# Nanobody swaps against a Steinernema VWFC domain-containing protein

The target is a VWFC domain-containing protein from Steinernema: MNVLIPLFFAVLVSAQAERSYLPGSWSAWTNVCTDVCGLCGTTVRIRRCLAGTCVGDVREDTKERCGPELCPFPRRTCCGSAKPGREGKHIVCVEPANA

The starting nanobody, numbered sequentially along its chain, is: QVQLQESGGGLVQAGESLRLSCAASGGIFDLYIMGWFRQAPGKEREFVASIYVEVDLTYAMDFVKGRFTISRDNSKNTLYLQMNSLKPEDTAVYYCAASEDPTVRGKPEKWDYWGQGTQVTVSS

In silico complex, binder last:
Amino acid sequence: MNVLIPLFFAVLVSAQAERSYLPGSWSAWTNVCTDVCGLCGTTVRIRRCLAGTCVGDVREDTKERCGPELCPFPRRTCCGSAKPGREGKHIVCVEPANA
Amino acid sequence: QVQLQESGGGLVQAGESLRLSCAASGGIFDLYIMGWFRQAPGKEREFVASIYVEVDLTYAMDFVKGRFTISRDNSKNTLYLQMNSLKPEDTAVYYCAASEDPTVRGKPEKWDYWGQGTQVTVSS
């Protein structure tokens, strides 16, 4: 009788303690852009720790350009060397091929 | 539930500065992004600036770049908007907002939580 109760109790306590030391559960990475238009931004991916203790970074910066929609007036239409061009049936900011 | 409370609004002269605060409480650990919106009389609510929680990634609209700075104190769960060089055109009710969806941007209807607003009035 008492042996079963202590063993069951010890398993529950160990499970709670082990959860405190387990690697955490990360959310999926989500891509966000540092700007909204003009190919002016770069992609940053972000995540958050959902449970436990997570190892790793919450943020990774990339050099991948993003936000290709034309900027509305009064902003400059495209940033840097990007210019309006076709991408499929849409007009967006693109880098000129081989400067 | 997440609760947001703005403070720091008031009446100031053109060229002066104000700092708005937004205290967040409740289930704040689910928040990914916080931001400021404003609504002038007779106008729609307009996005001002945002910051991603825990990653200190910010975005601000061009009409306020160089004058307004968004920031967050993670230890106090408090969002700030430092407003410098204020103009009469900045007169509005300023709202703190937050979302559990990191992909929201400037559309007010996409944001999950809102404060009650704080009035900023800039006189010439």
């Amino acid at each position: 009788m008492n042996v079963l109760i202590p063993l069951f109790f010890a398993v529950l306590v160990s499970a709670q303690a082990e959860r405190s030391y387990l690697p955490g559960s990360w959310s999926a990475w989500t891509n966000v852009c540092t700007d909204v238009c003009g190919l002016c931004g770069t992609t940053v991916r972000i995540r958050r720790c959902l449970a436990g203790t997570c190892v790793g970074d919450v943020r990774e910066d990339t050099k991948e350009r993003c936000g290709p929609e034309l900027c509305p007036f009064p902003r400059r239409t495209c940033c840097g060397s990007a210019k309006p061009g076709r991408e499929g049936k849409h007009i967006v900011c693109v880098e000129p091929a081989n400067a | 539930q997440v609760q947001l409370q703005e403070s720091g609004g008031g009446l100031v002269q053109a060229g002066e500065s104000l700092r708005l605060s937004c205290a967040a409480s409740g289930g704040i650990f689910d928040l990914y992004i916080m931001g400021w919106f404003r609504q002038a009389p007779g106008k729609e609510r307009e996005f001002v600036a945002s910051i991603y929680v825990e990653v200190d990634l910010t975005y601000a609209m061009d009409f306020v770049k160089g004058r307004f700075t968004i920031s967050r104190d993670n230890s106090k769960n408090t969002l700030y908007l430092q407003m410098n060089s204020l103009k009469p055109e900045d007169t509005a009710v300023y709202y703190c907002a937050a979302s559990e969806d990191p992909t929201v941007r400037g559309k007010p209807e996409k944001w999950d939580y809102w404060g009650q607003g704080t009035q900023v009035t800039v006189s010439s």

All structures and binding changes here come from computer prediction, with nothing measured at the bench.

## 1. R105Q

The binder's R105, in CDR3, only grazes target C33 and V36. Would you order R105Q ahead of the template, our best design so far, expecting tighter binding?

Predicted binding is about the same, so the template stays. Glutamine grazes the same residues, which suggests the positive charge adds little here.

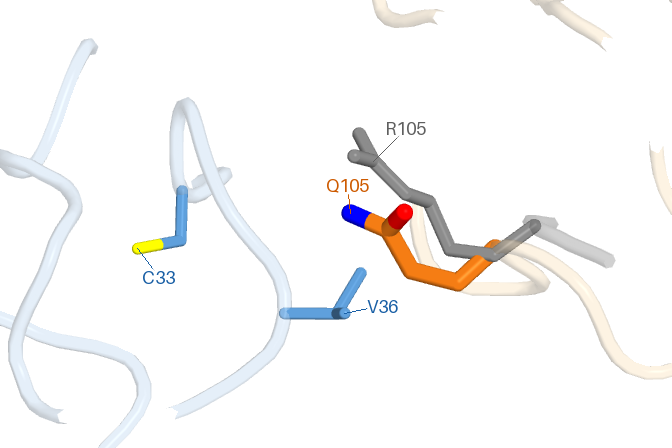
R105Q beside target C33 and V36, with the old side chain gray, the new one orange and target residues blue. Each close-up shows one of several predicted models, with close polar atoms joined by dashes; only those that persist from model to model count as bonds in the text.

## 2. L57N

In CDR2, L57 rests against target R59. What is the likely effect of L57N?

Likely a large loss in binding, and we keep leucine. The mutant has no reliable pose. Leucine may supply a greasy contact that the polar asparagine cannot replace.

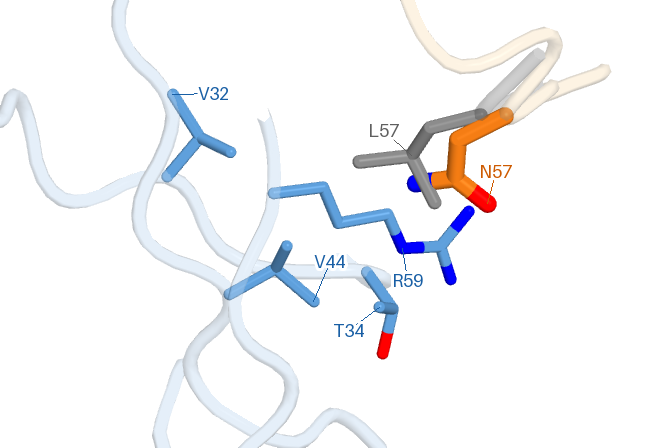
L57N overlaid on the template's pose, near target V32, T34, V44 and R59.

## 3. Y32M

The binder's Y32, in CDR1, lies against target R48. Is Y32M a predicted improvement or a regression?

Neither; it performs on par and is not adopted. Methionine touches target I46 as well as R48. Elsewhere, binder E54 forms a salt bridge with R48 and binder L57 meets target T34. Extra contacts do not guarantee a gain.

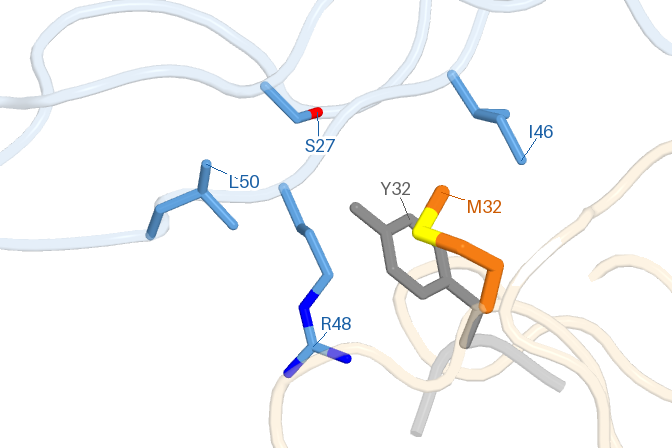
Y32M among target S27, I46, R48 and L50.

## 4. P102F

P102, in CDR3, sits against target T30. Does P102F weaken or strengthen predicted binding?

It weakens it, so proline stays. The mutant cannot be placed with confidence. Proline restricts the backbone and may hold the loop in a shape that phenylalanine does not preserve.

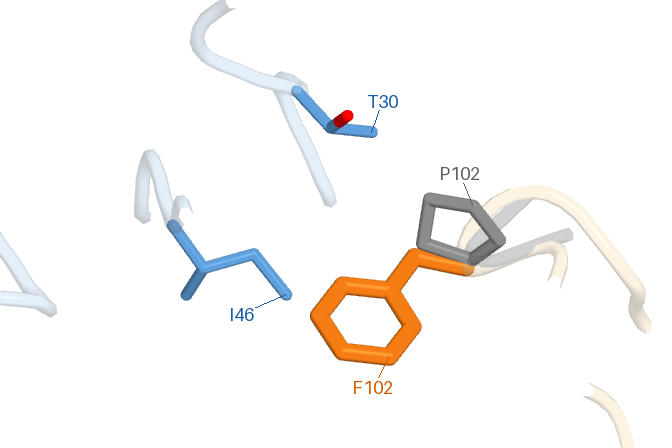
P102F near target T30 and I46.

## 5. F29Y+D30T

The binder's F29 and D30, in CDR1, both hydrogen-bond to target R48 through the backbone. Is F29Y+D30T worth ordering on its predicted binding?

It comes out about level, and the template stands. Y29 retains the backbone bond, while the binder's new T30 only brushes R48. The bond at position 30 therefore looks dispensable, at least in this pairing.

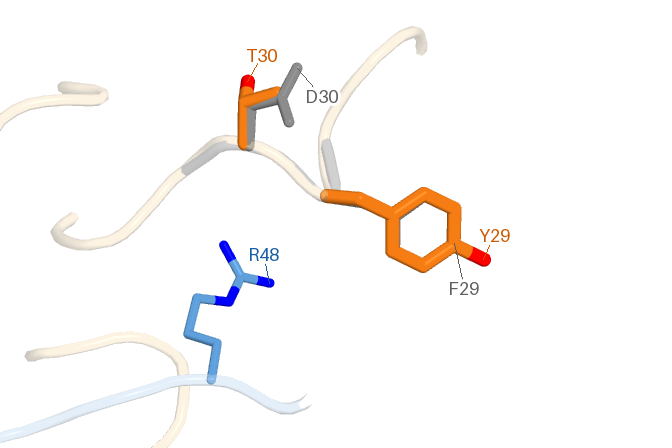
F29Y+D30T near target R48, with the old binder overlaid on the new pose.

## 6. F29S+Y32W

Again in CDR1, F29 has its backbone bond to target R48, and Y32 leans on the same arginine. What should we expect from F29S+Y32W?

Likely a gain in binding, and this mutant becomes the template. S29 keeps the backbone bond, while W32 spreads across target I46, R47 and R48. Tryptophan's broad ring suits isoleucine and the hydrocarbon stems of arginines, but this pair alone cannot tell us which swap matters.

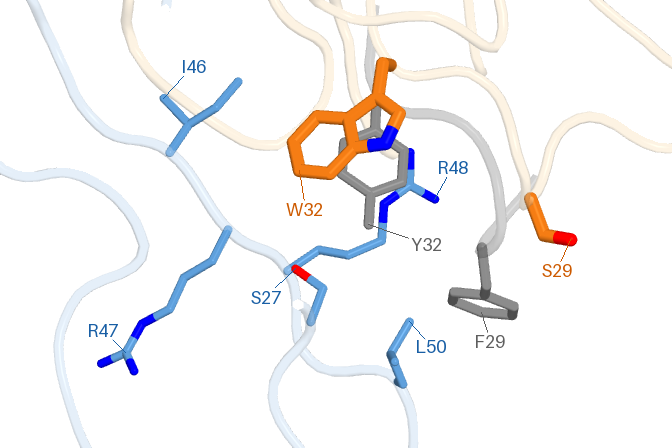
F29S+Y32W with target S27, I46, R47, R48 and L50.

## 7. W32Y

W32 now covers target I46, R47 and R48. With S29 left in place, is W32Y a step forward or back for predicted binding?

A step back, so we keep W32. Tyrosine reaches only R48. This isolates a contribution from tryptophan, probably the breadth of its ring, since methionine also reached I46 without a gain.

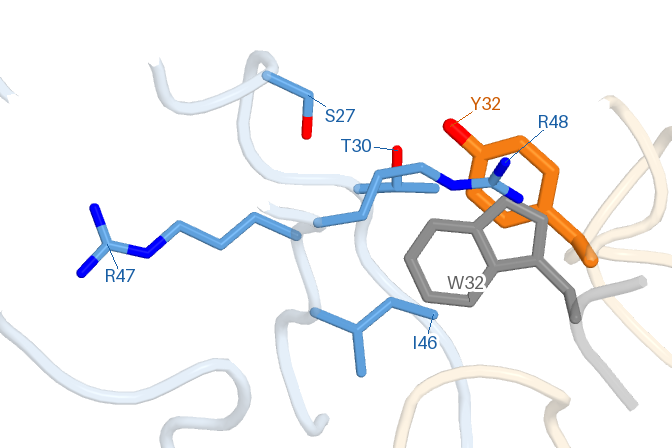
W32Y with target S27, T30, I46, R47 and R48.

## 8. P102D+T103L

In CDR3, P102 contacts target T30, and T103 lightly touches target T30 and N31. Does P102D+T103L loosen or tighten the predicted binding?

It loosens it greatly, and the template is unchanged. No dependable pose emerges. Losing proline fits the P102F result, though we cannot divide the blame between these two swaps.

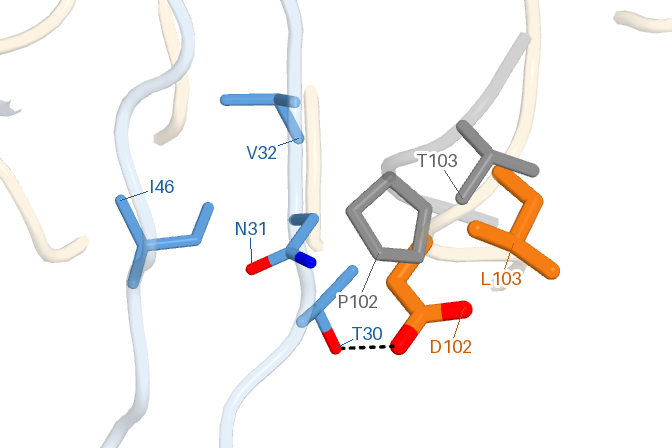
P102D+T103L near target T30, N31, V32 and I46.

## 9. E54V

E54, in CDR2, makes only glancing contact with target R48 and V58. If you order E54V, should you expect better or worse binding?

Better; predicted binding improves, and V54 joins the template. Valine settles against both R48 and V58. A compact nonpolar side chain probably suits the arginine's stem and the target valine better than a charged one.

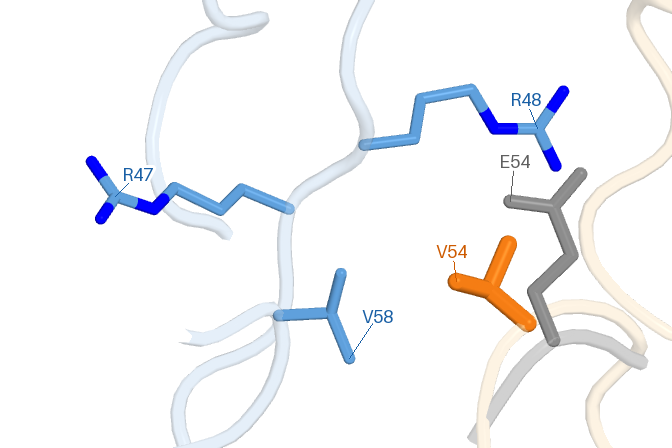
E54V beside target R47, R48 and V58.

## 10. V54D

The binder's V54 now nestles against target R48 and V58. What is V54D likely to do?

Likely reduce binding, so valine stays. Aspartate forms a salt bridge with R48 but gives up the nonpolar packing. Both acids trail valine here, suggesting that pairing charges is worth less than covering this patch.

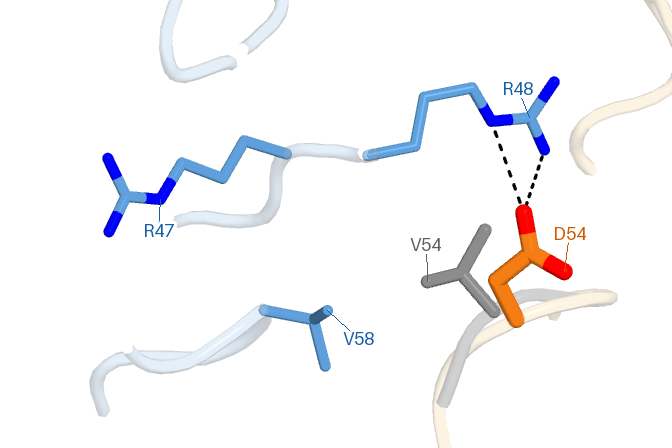
V54D beside target R47, R48 and V58.

## 11. G106V

G106, in CDR3, has no lasting contact with the target. Does G106V count as a predicted improvement or a regression?

An improvement, and we carry it forward. Valine meets target V36, and binder R105 gains a hydrogen bond to the backbone of target D35. The swap may both add nonpolar contact and steady a loop that glycine left flexible.

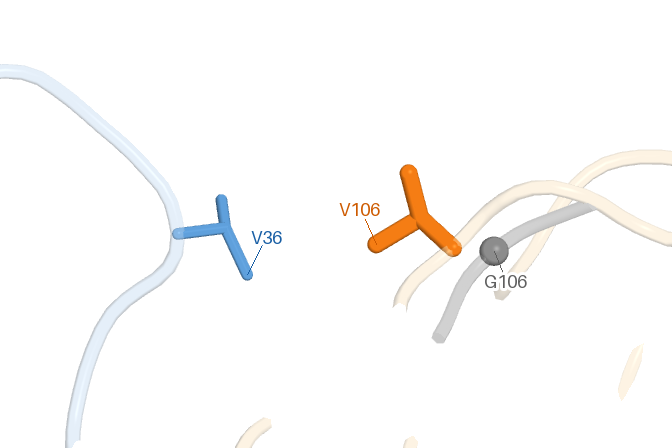
G106V next to target V36.

## 12. S29F

The binder's S29 bonds to target R48 through the backbone. Is S29F predicted to weaken or strengthen binding?

Neither; it holds steady, and S29 remains. Phenylalanine makes the same backbone bond. This supports tryptophan as the source of the gain from F29S+Y32W.

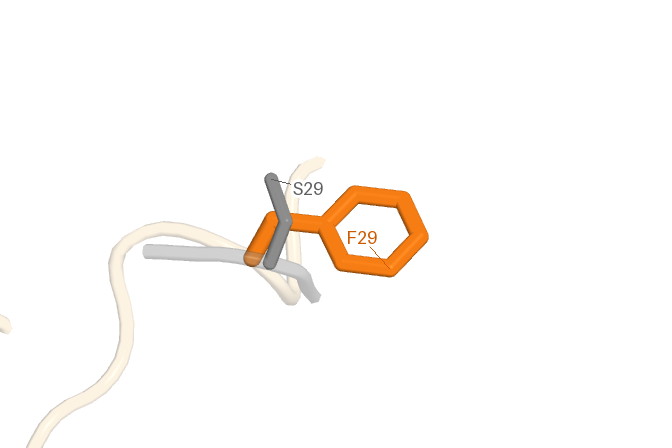
S29F, with no target residue close enough to draw.

## 13. V55Q

V55, in CDR2, lies against target I46, V58 and R59. Would you order V55Q expecting it to bind better or worse than the template?

Better, by prediction, and Q55 enters the template. Glutamine keeps all three contacts and adds hydrogen bonds to the backbones of target R47 and V58. Binder W32 also reaches target S27, although the bonds from binder Y59 to target R75 and from binder R105 to target D35 disappear. Glutamine probably succeeds because its stem still packs while its amide can satisfy backbone groups.

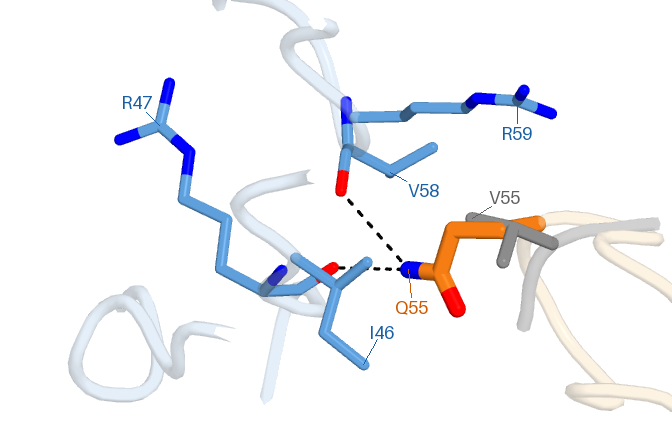
V55Q among target I46, R47, V58 and R59.

## 14. S29G

S29 still has its backbone bond to target R48. What effect is S29G likely to have on binding?

Likely no real change, and we keep serine. The bond survives with no side chain at all, as we might expect of a backbone interaction.

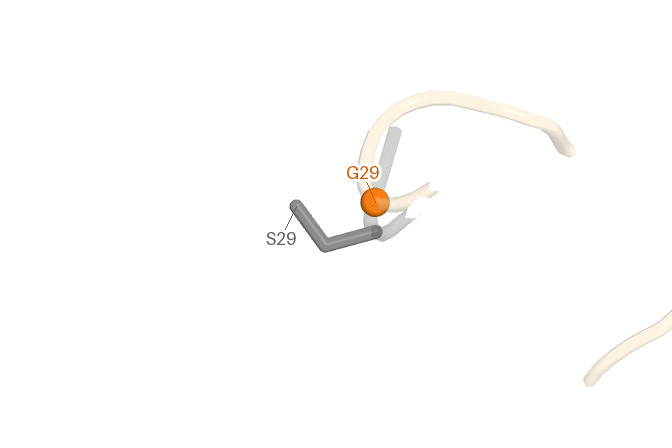
S29G, with no target residue near enough to show.

## 15. R105D

In this template, R105 hydrogen-bonds to the backbone of target C33. Is R105D an advance or a setback in predicted binding?

A large setback, so arginine stays. Aspartate makes no lasting target contact, and binder Q55 loses its bond to the backbone of target V58. Neutral glutamine was tolerated in an earlier template, so the trouble may be the short, negative side chain near target D35.

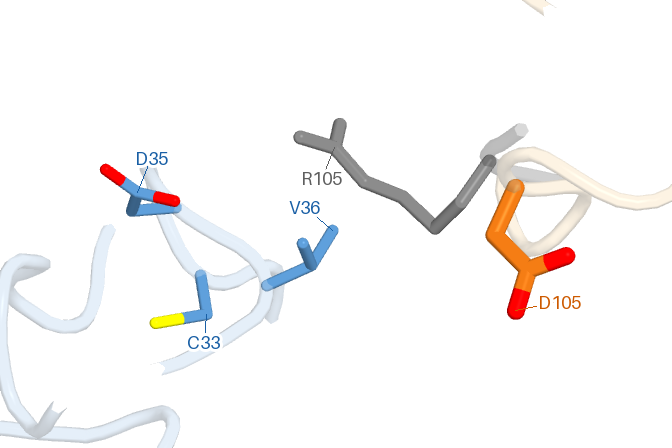
R105D near target C33, D35 and V36.

## 16. S29I

Consider S29 and its backbone bond to target R48 once more. Does S29I lower or raise predicted binding?

Neither, and the template stands. The backbone bond persists, and binder Y59 regains its hydrogen bond to target R75. Position 29 seems indifferent to the side chains tried.

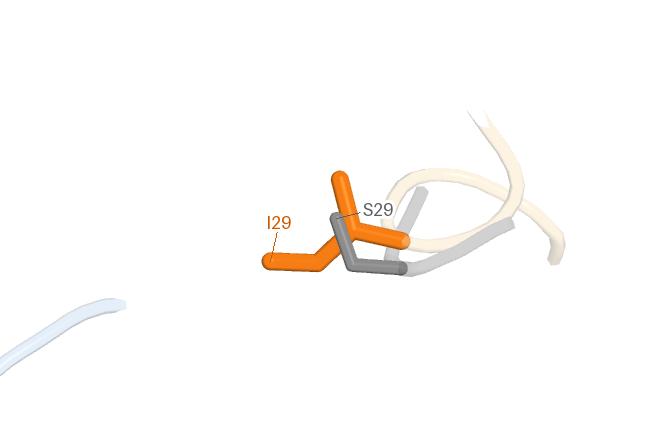
S29I, with no target residue within drawing range.

## 17. V53Y

V53, in CDR2, makes no regular contact with the target. Would the predictions encourage you to order V53Y?

No; predicted binding drops sharply, and valine stays. Tyrosine makes no steady contact either, but three packing contacts vanish: binder W32 with target S27, V54 with R48, and Q55 with I46. In exchange, binder Y59 bonds to target R75, R105 forms a salt bridge with E69, and V106 again meets V36. The bulky ring may push neighbouring binder residues out of position.

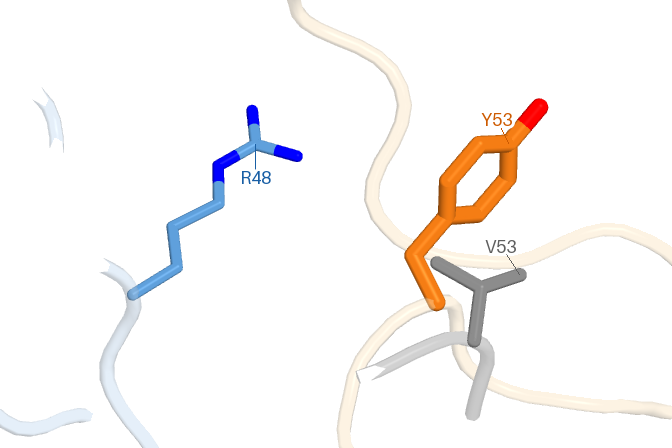
V53Y near target R48.

## 18. L57Q+T103S

L57 now rests on target V44, while T103 skims target T30. What is the likely result of L57Q+T103S?

Likely a large loss in binding, and neither swap is kept. The mutant finds no convincing pose. L57N makes the loss of leucine the natural suspect, but T103S is not tested alone.

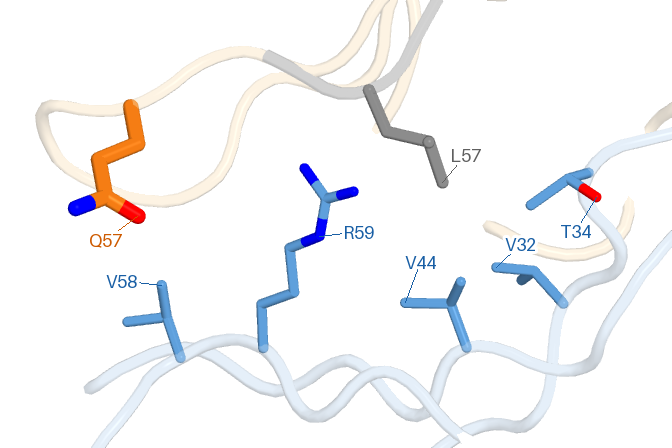
L57Q+T103S overlaid on the template's pose, near target V32, T34, V44, V58 and R59.

## 19. T103H+R105W

T103 is barely in contact with target T30, and R105 bonds to the backbone of target C33. Does T103H+R105W improve on the template's predicted binding or fall behind it?

Neither; it is on par, and the template stays. H103 packs against target T30 and hydrogen-bonds to it, while W105 lies on target D35 and V36. Binder W32, V54 and P102 lose their contacts with target S27, R48 and T30, respectively, so gains and losses may cancel.

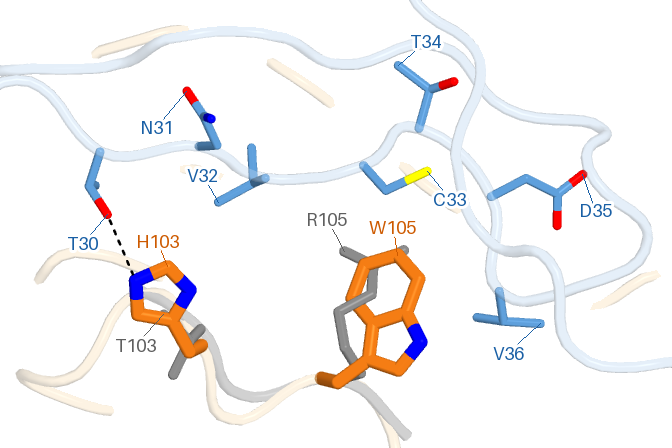
T103H+R105W along target T30 through V36.

## What this target wants

The best design carries F29S, Y32W, E54V, V55Q and G106V, and is predicted to bind far better than the start, with a confidently modelled interface.

Its sequence is: QVQLQESGGGLVQAGESLRLSCAASGGISDLWIMGWFRQAPGKEREFVASIYVVQDLTYAMDFVKGRFTISRDNSKNTLYLQMNSLKPEDTAVYYCAASEDPTVRVKPEKWDYWGQGTQVTVSS

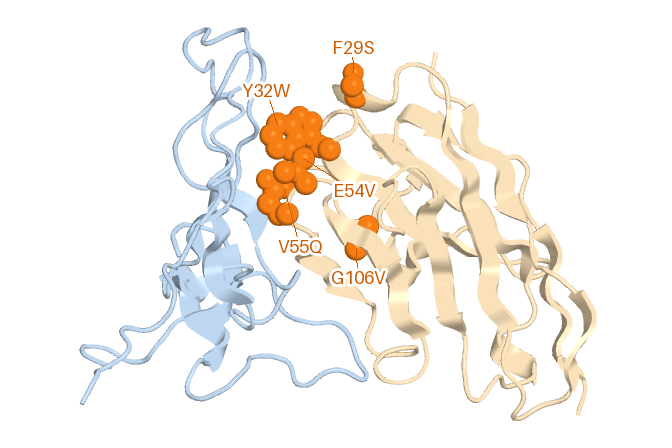
The whole final complex, with the target pale blue, the binder pale orange and side chains that differ from the start as orange spheres.

The predictions favor close coverage of target I46, R47, R48 and V58. That means a broad tryptophan at binder position 32, a compact nonpolar valine at 54, and a glutamine at 55 that both packs and bonds to the target backbone. Binder positions 29 and 31 hold R48 through backbone bonds, and 29 accepts varied side chains.

Around that patch, the predictions favor keeping binder L57 against target V44, P102 against T30, and R105 bonded to the backbone of C33. Valine is preferred to glycine at 106, although its contact with target V36 is not steady in the final model. Binder Y52 on target V32 and I46, Y59 on D35 and V36, and the framework salt bridge from D62 to R75 complete the interface, but these positions are never varied.

The predictions argue against acids at binder positions 54 and 105, polar amides at 57, replacing proline at 102, and a bulky ring at 53, even though that position makes no steady target contact.